A minibinder for the edge of a Chlamydiota protein's β-sheet

An exposed β-strand poses a mixed chemical problem: its backbone offers hydrogen bonds, while greasy and charged side chains lie close together around it. The site here is such a strand, on a dinitrogenase iron-molybdenum cofactor biosynthesis domain-containing protein from Chlamydiota. All structures and binding changes described are computed predictions rather than measurements.

Target sequence: MKILVPSQGEDIISKIDNHFAKAKHFIFMDTDKDVWEIFENEFIHEKHSGDKIANKAKDLKIDTFIVKNIGPHAFDILTNQGIKIFYYEKGSIKDAISKLKKNELSQMFKANKKHGAILGED

Starting 93-residue minibinder: MTLVEMGKIQLERVQKEYGAPISEETIERVLKTLEELQEQLEPGDIIGVEPWGYEENGYVVWHLEVLIYNPKTKKRREIYLELNASTPKEALQ

In silico complex, binder last:
């Protein structure tokens, strides 16, 4: 699996970020190679950052996202690319990926937009 | 020095200085990954390989940290390779 996770911090022990498109960093994990890579969100201040993140995910051949929150537009883009999306409420990204490997995370089939989310920034 | 040559030095350091045995399978996978990263380097890239560890449950869990930086383009890559190796924290000084 090639996994991407929005991150609050810049190392592999960082916590999952609440935001999909406005996270400062993303953590990449290749579970076949046991390799992690840290990416800065180069789109954090841009309009339609969710679209641009999705295009980068396609270029990296990402097959899986783990998110806390995702809006319907970003969800549709990722799933139309064949990317699976899993829910993780809080904790470290290492824990999230460990749970995913054990099939302990729920797959999302709809966006989980909650009250207070800014429309168009997901 | 290449990423593979640096990696061999740091793998030896983790095993001998930090007392964290690494399986032959893991060493082979790590060295293969370093070869692949070497092929991705661009002219002017500055490279480094260092042991990187974090504390978990009284142990230090080891990785190799690979840093690639191009001062001309300002591109930075930060990559961590799992070693599946740990040292009890009290065994380190």
């Amino acid at each position: 699996m090639k996994i991407l996770v929005p991150s609050q911090g810049e190392d592999i022990i960082s916590k999952i970020d609440n935001h999909f498109a406005k996270a400062k960093h993303f953590i990449f994990m290749d579970t076949d190679k046991d390799v992690w890579e840290i990416f800065e969100n180069e789109f954090i201040h841009e309009k339609h950052s969710g679209d641009k993140i999705a295009n980068k995910a396609k270029d990296l051949k990402i097959d899986t996202f783990i998110v806390k929150n995702i809006g319907p537009h970003a969800f549709d883009i990722l799933t139309n690319q064949g990317i699976k999306i899993f829910y993780y409420e809080k904790g470290s990204i290492k824990d999230a990926i460990s749970k995913l490997k054990k099939n302990e995370l729920s797959q999302m089939f709809k966006a989980n937009k909650k009250h207070g989310a800014i429309l168009g920034e997901d | 020095m290449t990423l593979v040559e640096m990696g061999k030095i740091q793998l030896e350091r983790v095993q001998k200085e930090y007392g964290a045995p690494i399986s032959e399978e893991t060493i082979e996978r790590v060295l293969k990954t370093l070869e692949e990263l070497q092929e991705q380097l661009e002219p002017g890239d500055i490279i480094g390989v260092e042991p990187w560890g974090y504390e978990e449950n009284g142990y230090v869990v080891w990785h190799l940290e690979v840093l690639i930086y191009n001062p001309k383009t300002k591109k930075r890559r930060e990559i961590y390779l799992e070693l599946n190796a740990s040292t009890p924290k009290e065994a380190l000084q």

The binder's third strand pairs with the target, with Glu78, Tyr80 and Glu82 making backbone hydrogen bonds to target Ile38, Trp36 and Asp34, respectively. Its first two strands cover target Ile12 and Ile13, and its second helix meets target Lys33 and Asp34. Each round makes a swap in the incumbent, the best design so far, and is judged against it.

Round 1 tries H63Y in the second strand, and predicted binding is about the same. Tyrosine keeps histidine's contact with target Ile12 and hydrogen-bonds to target Lys94, but binder Glu82 loses its salt bridge to that lysine. Gain and loss may cancel, and His63 stays.

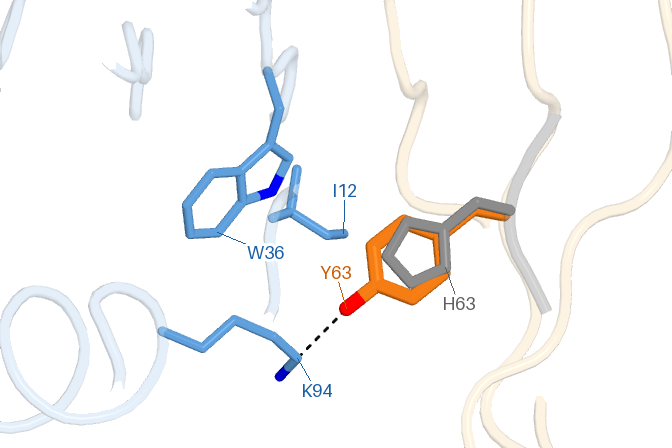
H63Y beside target Ile12, Trp36 and Lys94, with the old side chain gray, the new one orange and target residues blue. Each close-up shows one of several predicted models, with close polar atoms joined by dashes; some don't hold up in repeat predictions, and the text doesn't count them.

The predicted effect of E82P, in the third strand, is negative. Proline still touches target Asp34 but gives up the backbone hydrogen bond to it, along with glutamate's contacts to target Trp36 and Lys94. Lacking an amide hydrogen, proline probably spoils the strand pairing.

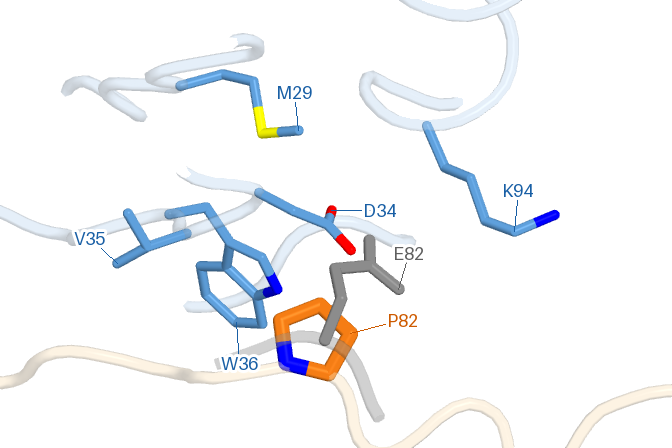
E82P with target Met29, Asp34, Val35, Trp36 and Lys94.

With I79Q, on the same strand, the modelled hold on the target is far looser. Isoleucine rests against target Glu37; glutamine keeps that contact, adds a hydrogen bond to it and reaches target Val35. These contacts do not explain the loss, though partly burying a polar amide may be costly.

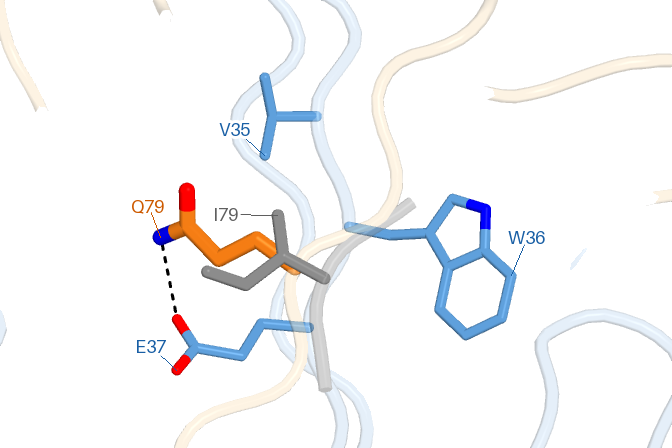
I79Q with target Val35, Trp36 and Glu37.

The E82M form is predicted to grip more tightly and becomes the incumbent. Methionine forfeits glutamate's hydrogen bond to target Trp36 and salt bridge to target Lys94, but keeps the backbone bond to Asp34, still lies against Trp36 and newly reaches target Met29. A nonpolar side chain seems to suit this patch.

Nearby, binder Trp52 shifts from target Ile12 to Trp36, and binder Glu56 pairs with target Lys94. These changes also accompany E82P and I79Q, so they cannot alone explain the gain.

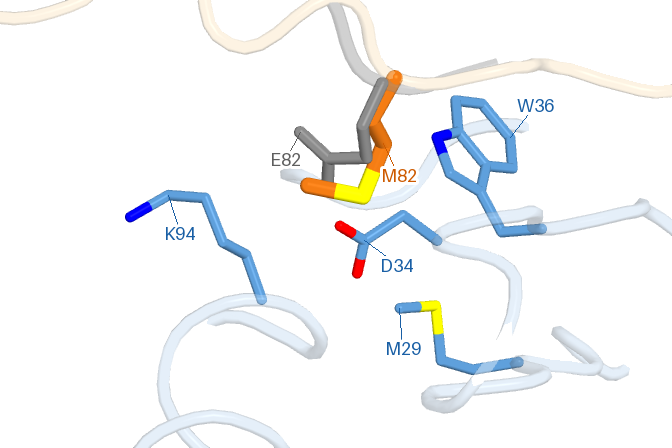
E82M with target Met29, Asp34, Trp36 and Lys94.

Round 5 brings R77Y to the third strand, with an unfavorable predicted result. Arginine forms a salt bridge with target Glu37, which tyrosine only grazes. Losing the charge pair is the likely cost.

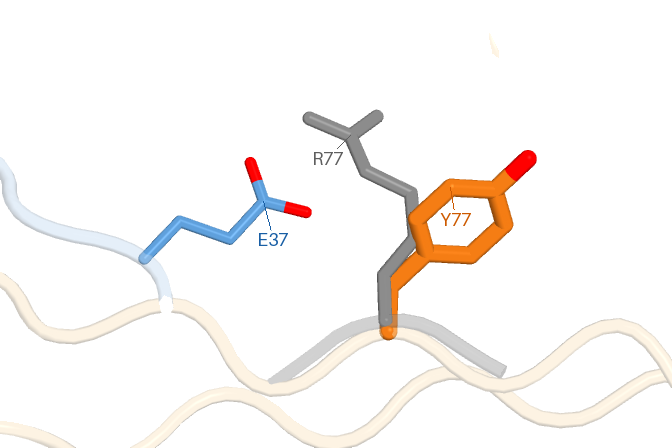
R77Y with target Glu37.

Next door, E78R is computed to favor binding and is carried forward with Met82. Glutamate leans on target Ile38; arginine does too, with a backbone hydrogen bond there, and adds salt bridges to target Glu10 and Glu40. Reversing the charge plausibly turns repulsion by this acidic patch into attraction.

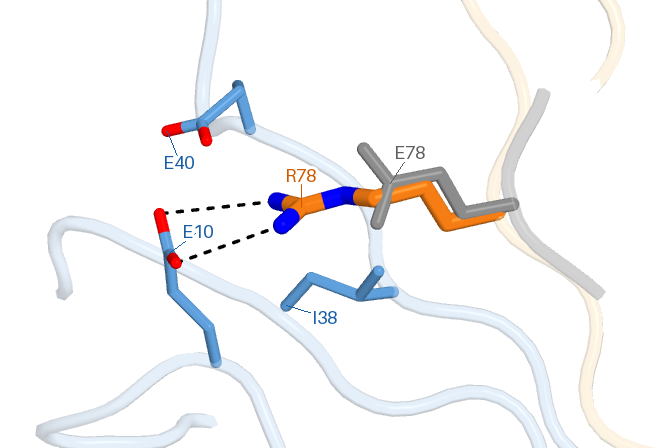
E78R with target Glu10, Ile38 and Glu40.

Y80R, midway along the pairing strand, has a negative effect on predicted binding. Arginine retains tyrosine's backbone bond and packing with target Trp36 and also touches Ile38, while binder Met82 loses target Met29. An aromatic ring may fit this nonpolar surface better than a flexible, charged chain.

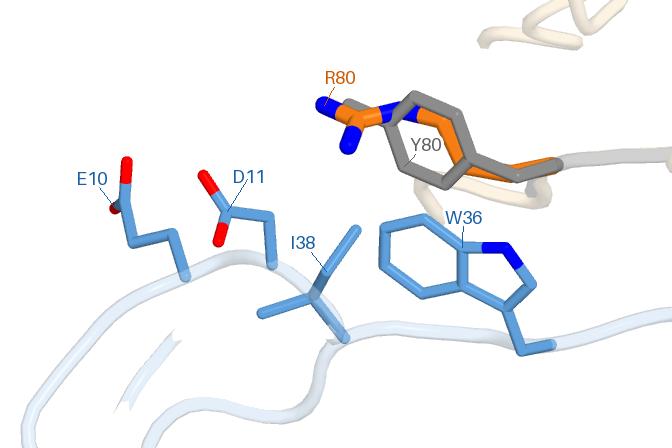
Y80R with target Glu10, Asp11, Trp36 and Ile38.

The I79V variant's expected hold is neither firmer nor looser, so Ile79 remains. Valine meets target Glu37 as isoleucine does. Set beside the glutamine result, this suggests that the position suits a nonpolar, β-branched residue, the kind that favors a strand.

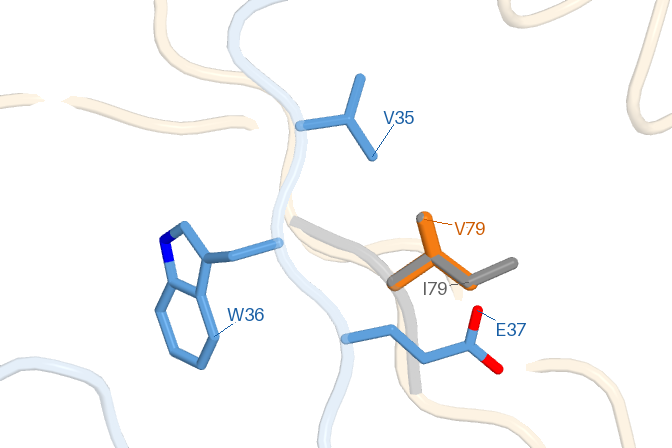
I79V with target Val35, Trp36 and Glu37.

The M82Y form grips about as tightly in the model, and Met82 is kept. Tyrosine reproduces methionine's contacts with target Met29, Asp34 and Trp36, backbone bond included. The patch apparently accepts either large, mostly nonpolar side chain.

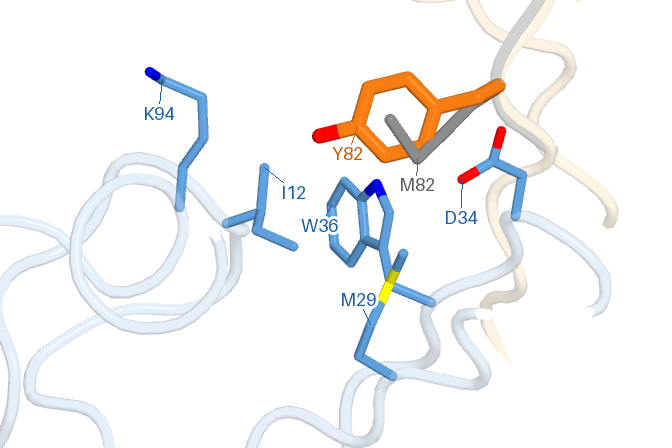
M82Y with target Ile12, Met29, Asp34, Trp36 and Lys94.

Round 10 tries H63M, which is predicted to be unfavorable. In the incumbent, His63 now sits against target Trp36 and hydrogen-bonds to it. Methionine touches target Trp36 and Ile12 without that bond. Binder Met82 also loses target Met29 and Trp36, and binder Arg78 loses target Glu40, so histidine may help position its neighbors.

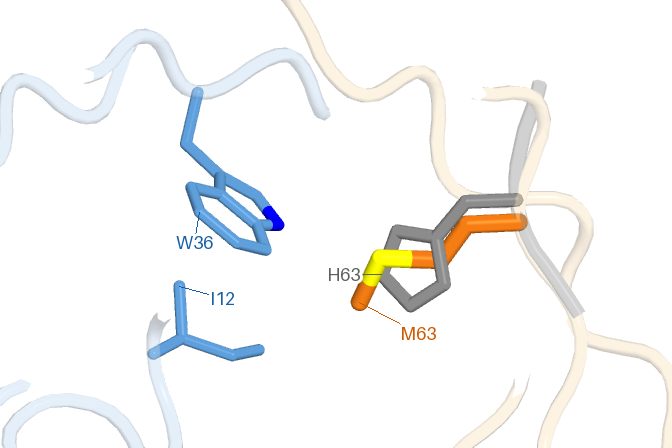
H63M with target Ile12 and Trp36.

E36P, in the second helix, leaves computed binding about level and is not adopted. Glutamate's salt bridge to target Lys33 disappears, and proline finds no lasting contact. The links from binder Arg78 to target Glu40 and binder Leu81 to target Val35 also lapse. The contacts do not explain this tolerance, and proline generally risks distorting a helix.

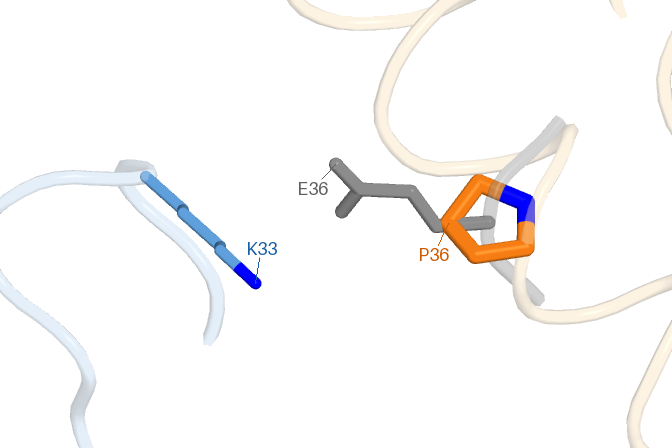
E36P with target Lys33.

The predicted effect of Y80F is neutral, leaving Tyr80 in place. Phenylalanine preserves the backbone bond and packing with target Trp36, although binder Tyr54 parts from target Ile12 and binder Arg78 from target Glu40. The ring appears to matter more than its hydroxyl.

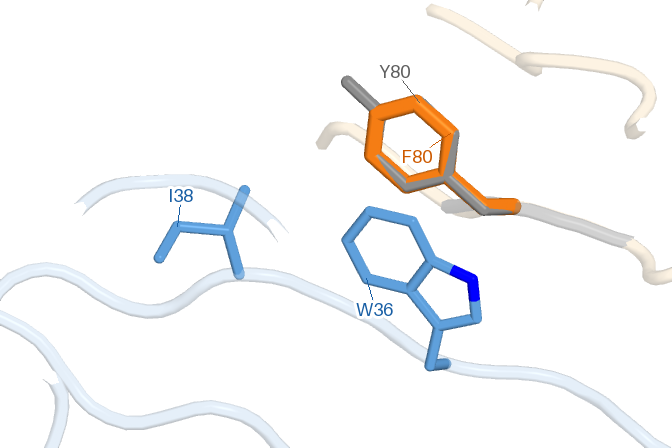
Y80F with target Trp36 and Ile38.

With E36M, the modelled hold is much the same, and the incumbent stands. Methionine only brushes target Lys33, where glutamate makes a salt bridge, again suggesting that this pair contributes little.

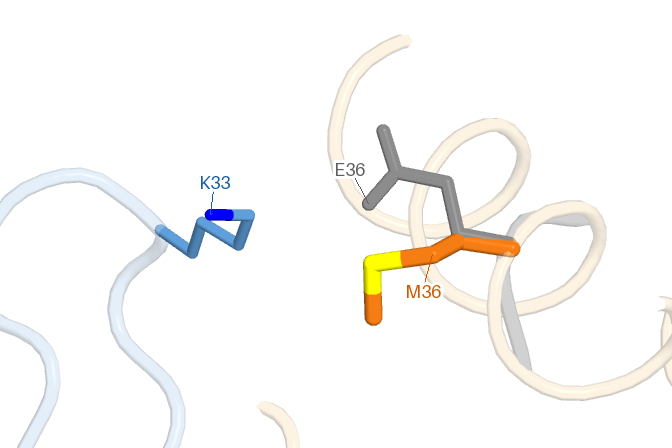
E36M with target Lys33.

The L81V form, altered in the pairing strand, is expected to grip about as tightly and is not kept. Valine reaches target Val35 just as leucine does. Binder Arg29 loses its contact with target Lys33 and its salt bridge to Asp34, at no evident cost.

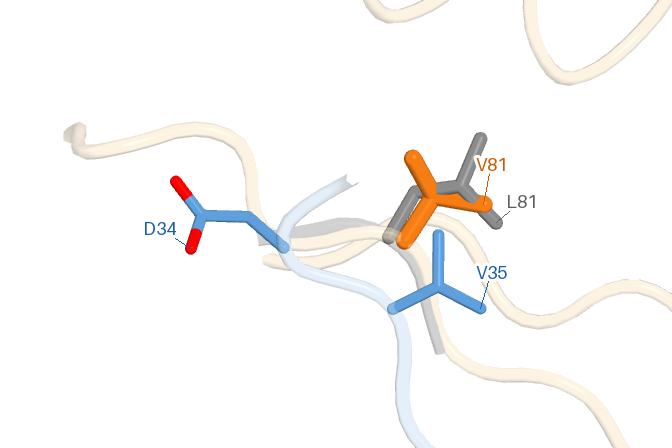
L81V with target Asp34 and Val35.

Round 15 tries E36K, which is neutral for predicted binding, so binder Glu36 stays. The salt bridge to target Lys33 gives way to a glancing contact. Even a like charge is tolerated, perhaps because the lysines can turn apart into solvent.

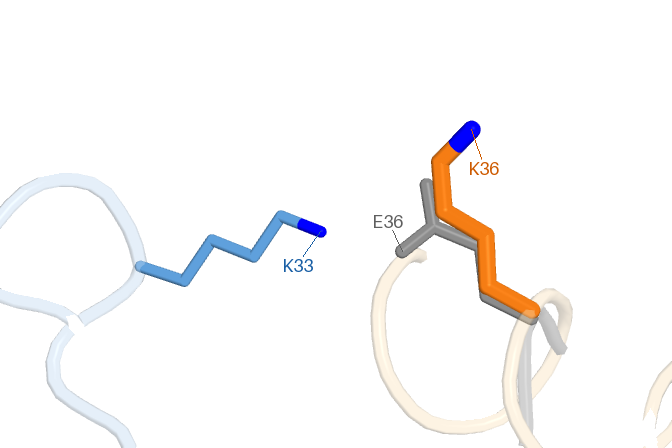
E36K with target Lys33.

T33F, in the same helix, makes no clear difference to computed binding and is set aside. Threonine scarcely reaches target Lys33 and Val35, whereas phenylalanine settles against both. That gain may be offset as binder Glu36 loses target Lys33 and binder Leu81 loses target Val35.

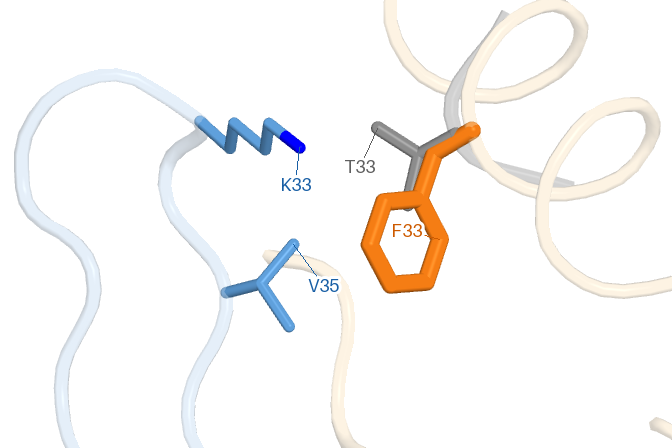
T33F with target Lys33 and Val35.

The modelled effect of N84H, in the loop after the pairing strand, is neutral, and Asn84 remains. Histidine turns a faint contact with target Asp34 into a hydrogen bond, which may gain little in competition with water.

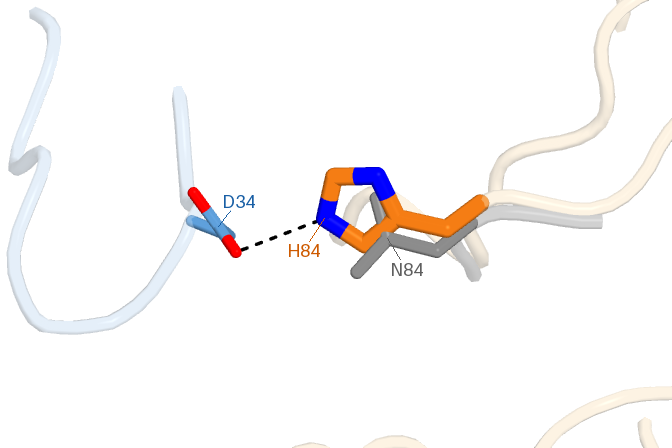
N84H with target Asp34.

Against the incumbent, the H63V variant's predicted hold is looser. Valine touches target Ile12 but loses histidine's hydrogen bond and packing with target Trp36. Binder Trp52 likewise moves from Trp36 to Ile12, and binder Arg78 loses its salt bridges to target Glu10 and Glu40. As with methionine, removing the polar ring seems to unsettle the wider interface.

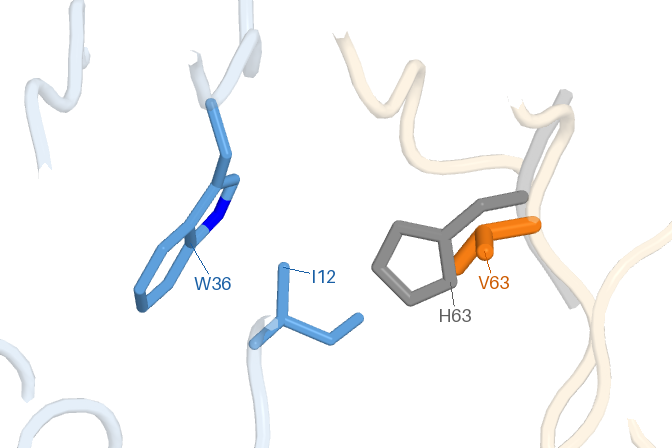
H63V with target Ile12 and Trp36.

The best design overall is E82M+E78R. It is predicted to bind far better than the starting design, and its interface is modelled with confidence.

Final sequence: MTLVEMGKIQLERVQKEYGAPISEETIERVLKTLEELQEQLEPGDIIGVEPWGYEENGYVVWHLEVLIYNPKTKKRRRIYLMLNASTPKEALQ

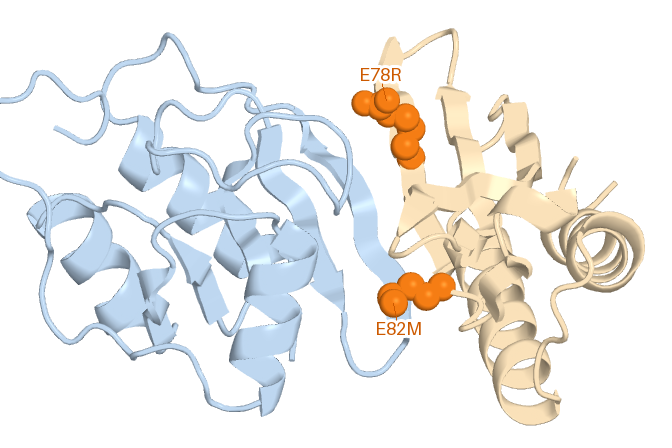
The final complex, with the target pale blue, the binder pale orange and the changed side chains, Arg78 and Met82, as orange spheres.

The predictions favor a binder whose strand pairs with target Asp34, Trp36 and Ile38 and whose side chains match the changing surface alongside. At the acidic end, they favor arginine at binder positions 77 and 78, facing target Glu37, Glu10 and Glu40. Further along, they favor isoleucine or valine at binder position 79, an aromatic ring at 80, and methionine or tyrosine at 82 against target Met29 and Trp36. Leucine and valine serve equally at 81.

Behind that strand, binder position 63 does best with a ring that can hydrogen-bond: histidine, or tyrosine as tried in the starting design. Binder Trp52, Tyr54 and Glu56 also contact the target, but no swap tests them. The swaps at binder positions 33, 36 and 84 make little difference. The predictions argue against proline at 82, glutamine at 79, arginine at 80, tyrosine at 77, methionine or valine at 63, and a return to glutamate at 78 or 82.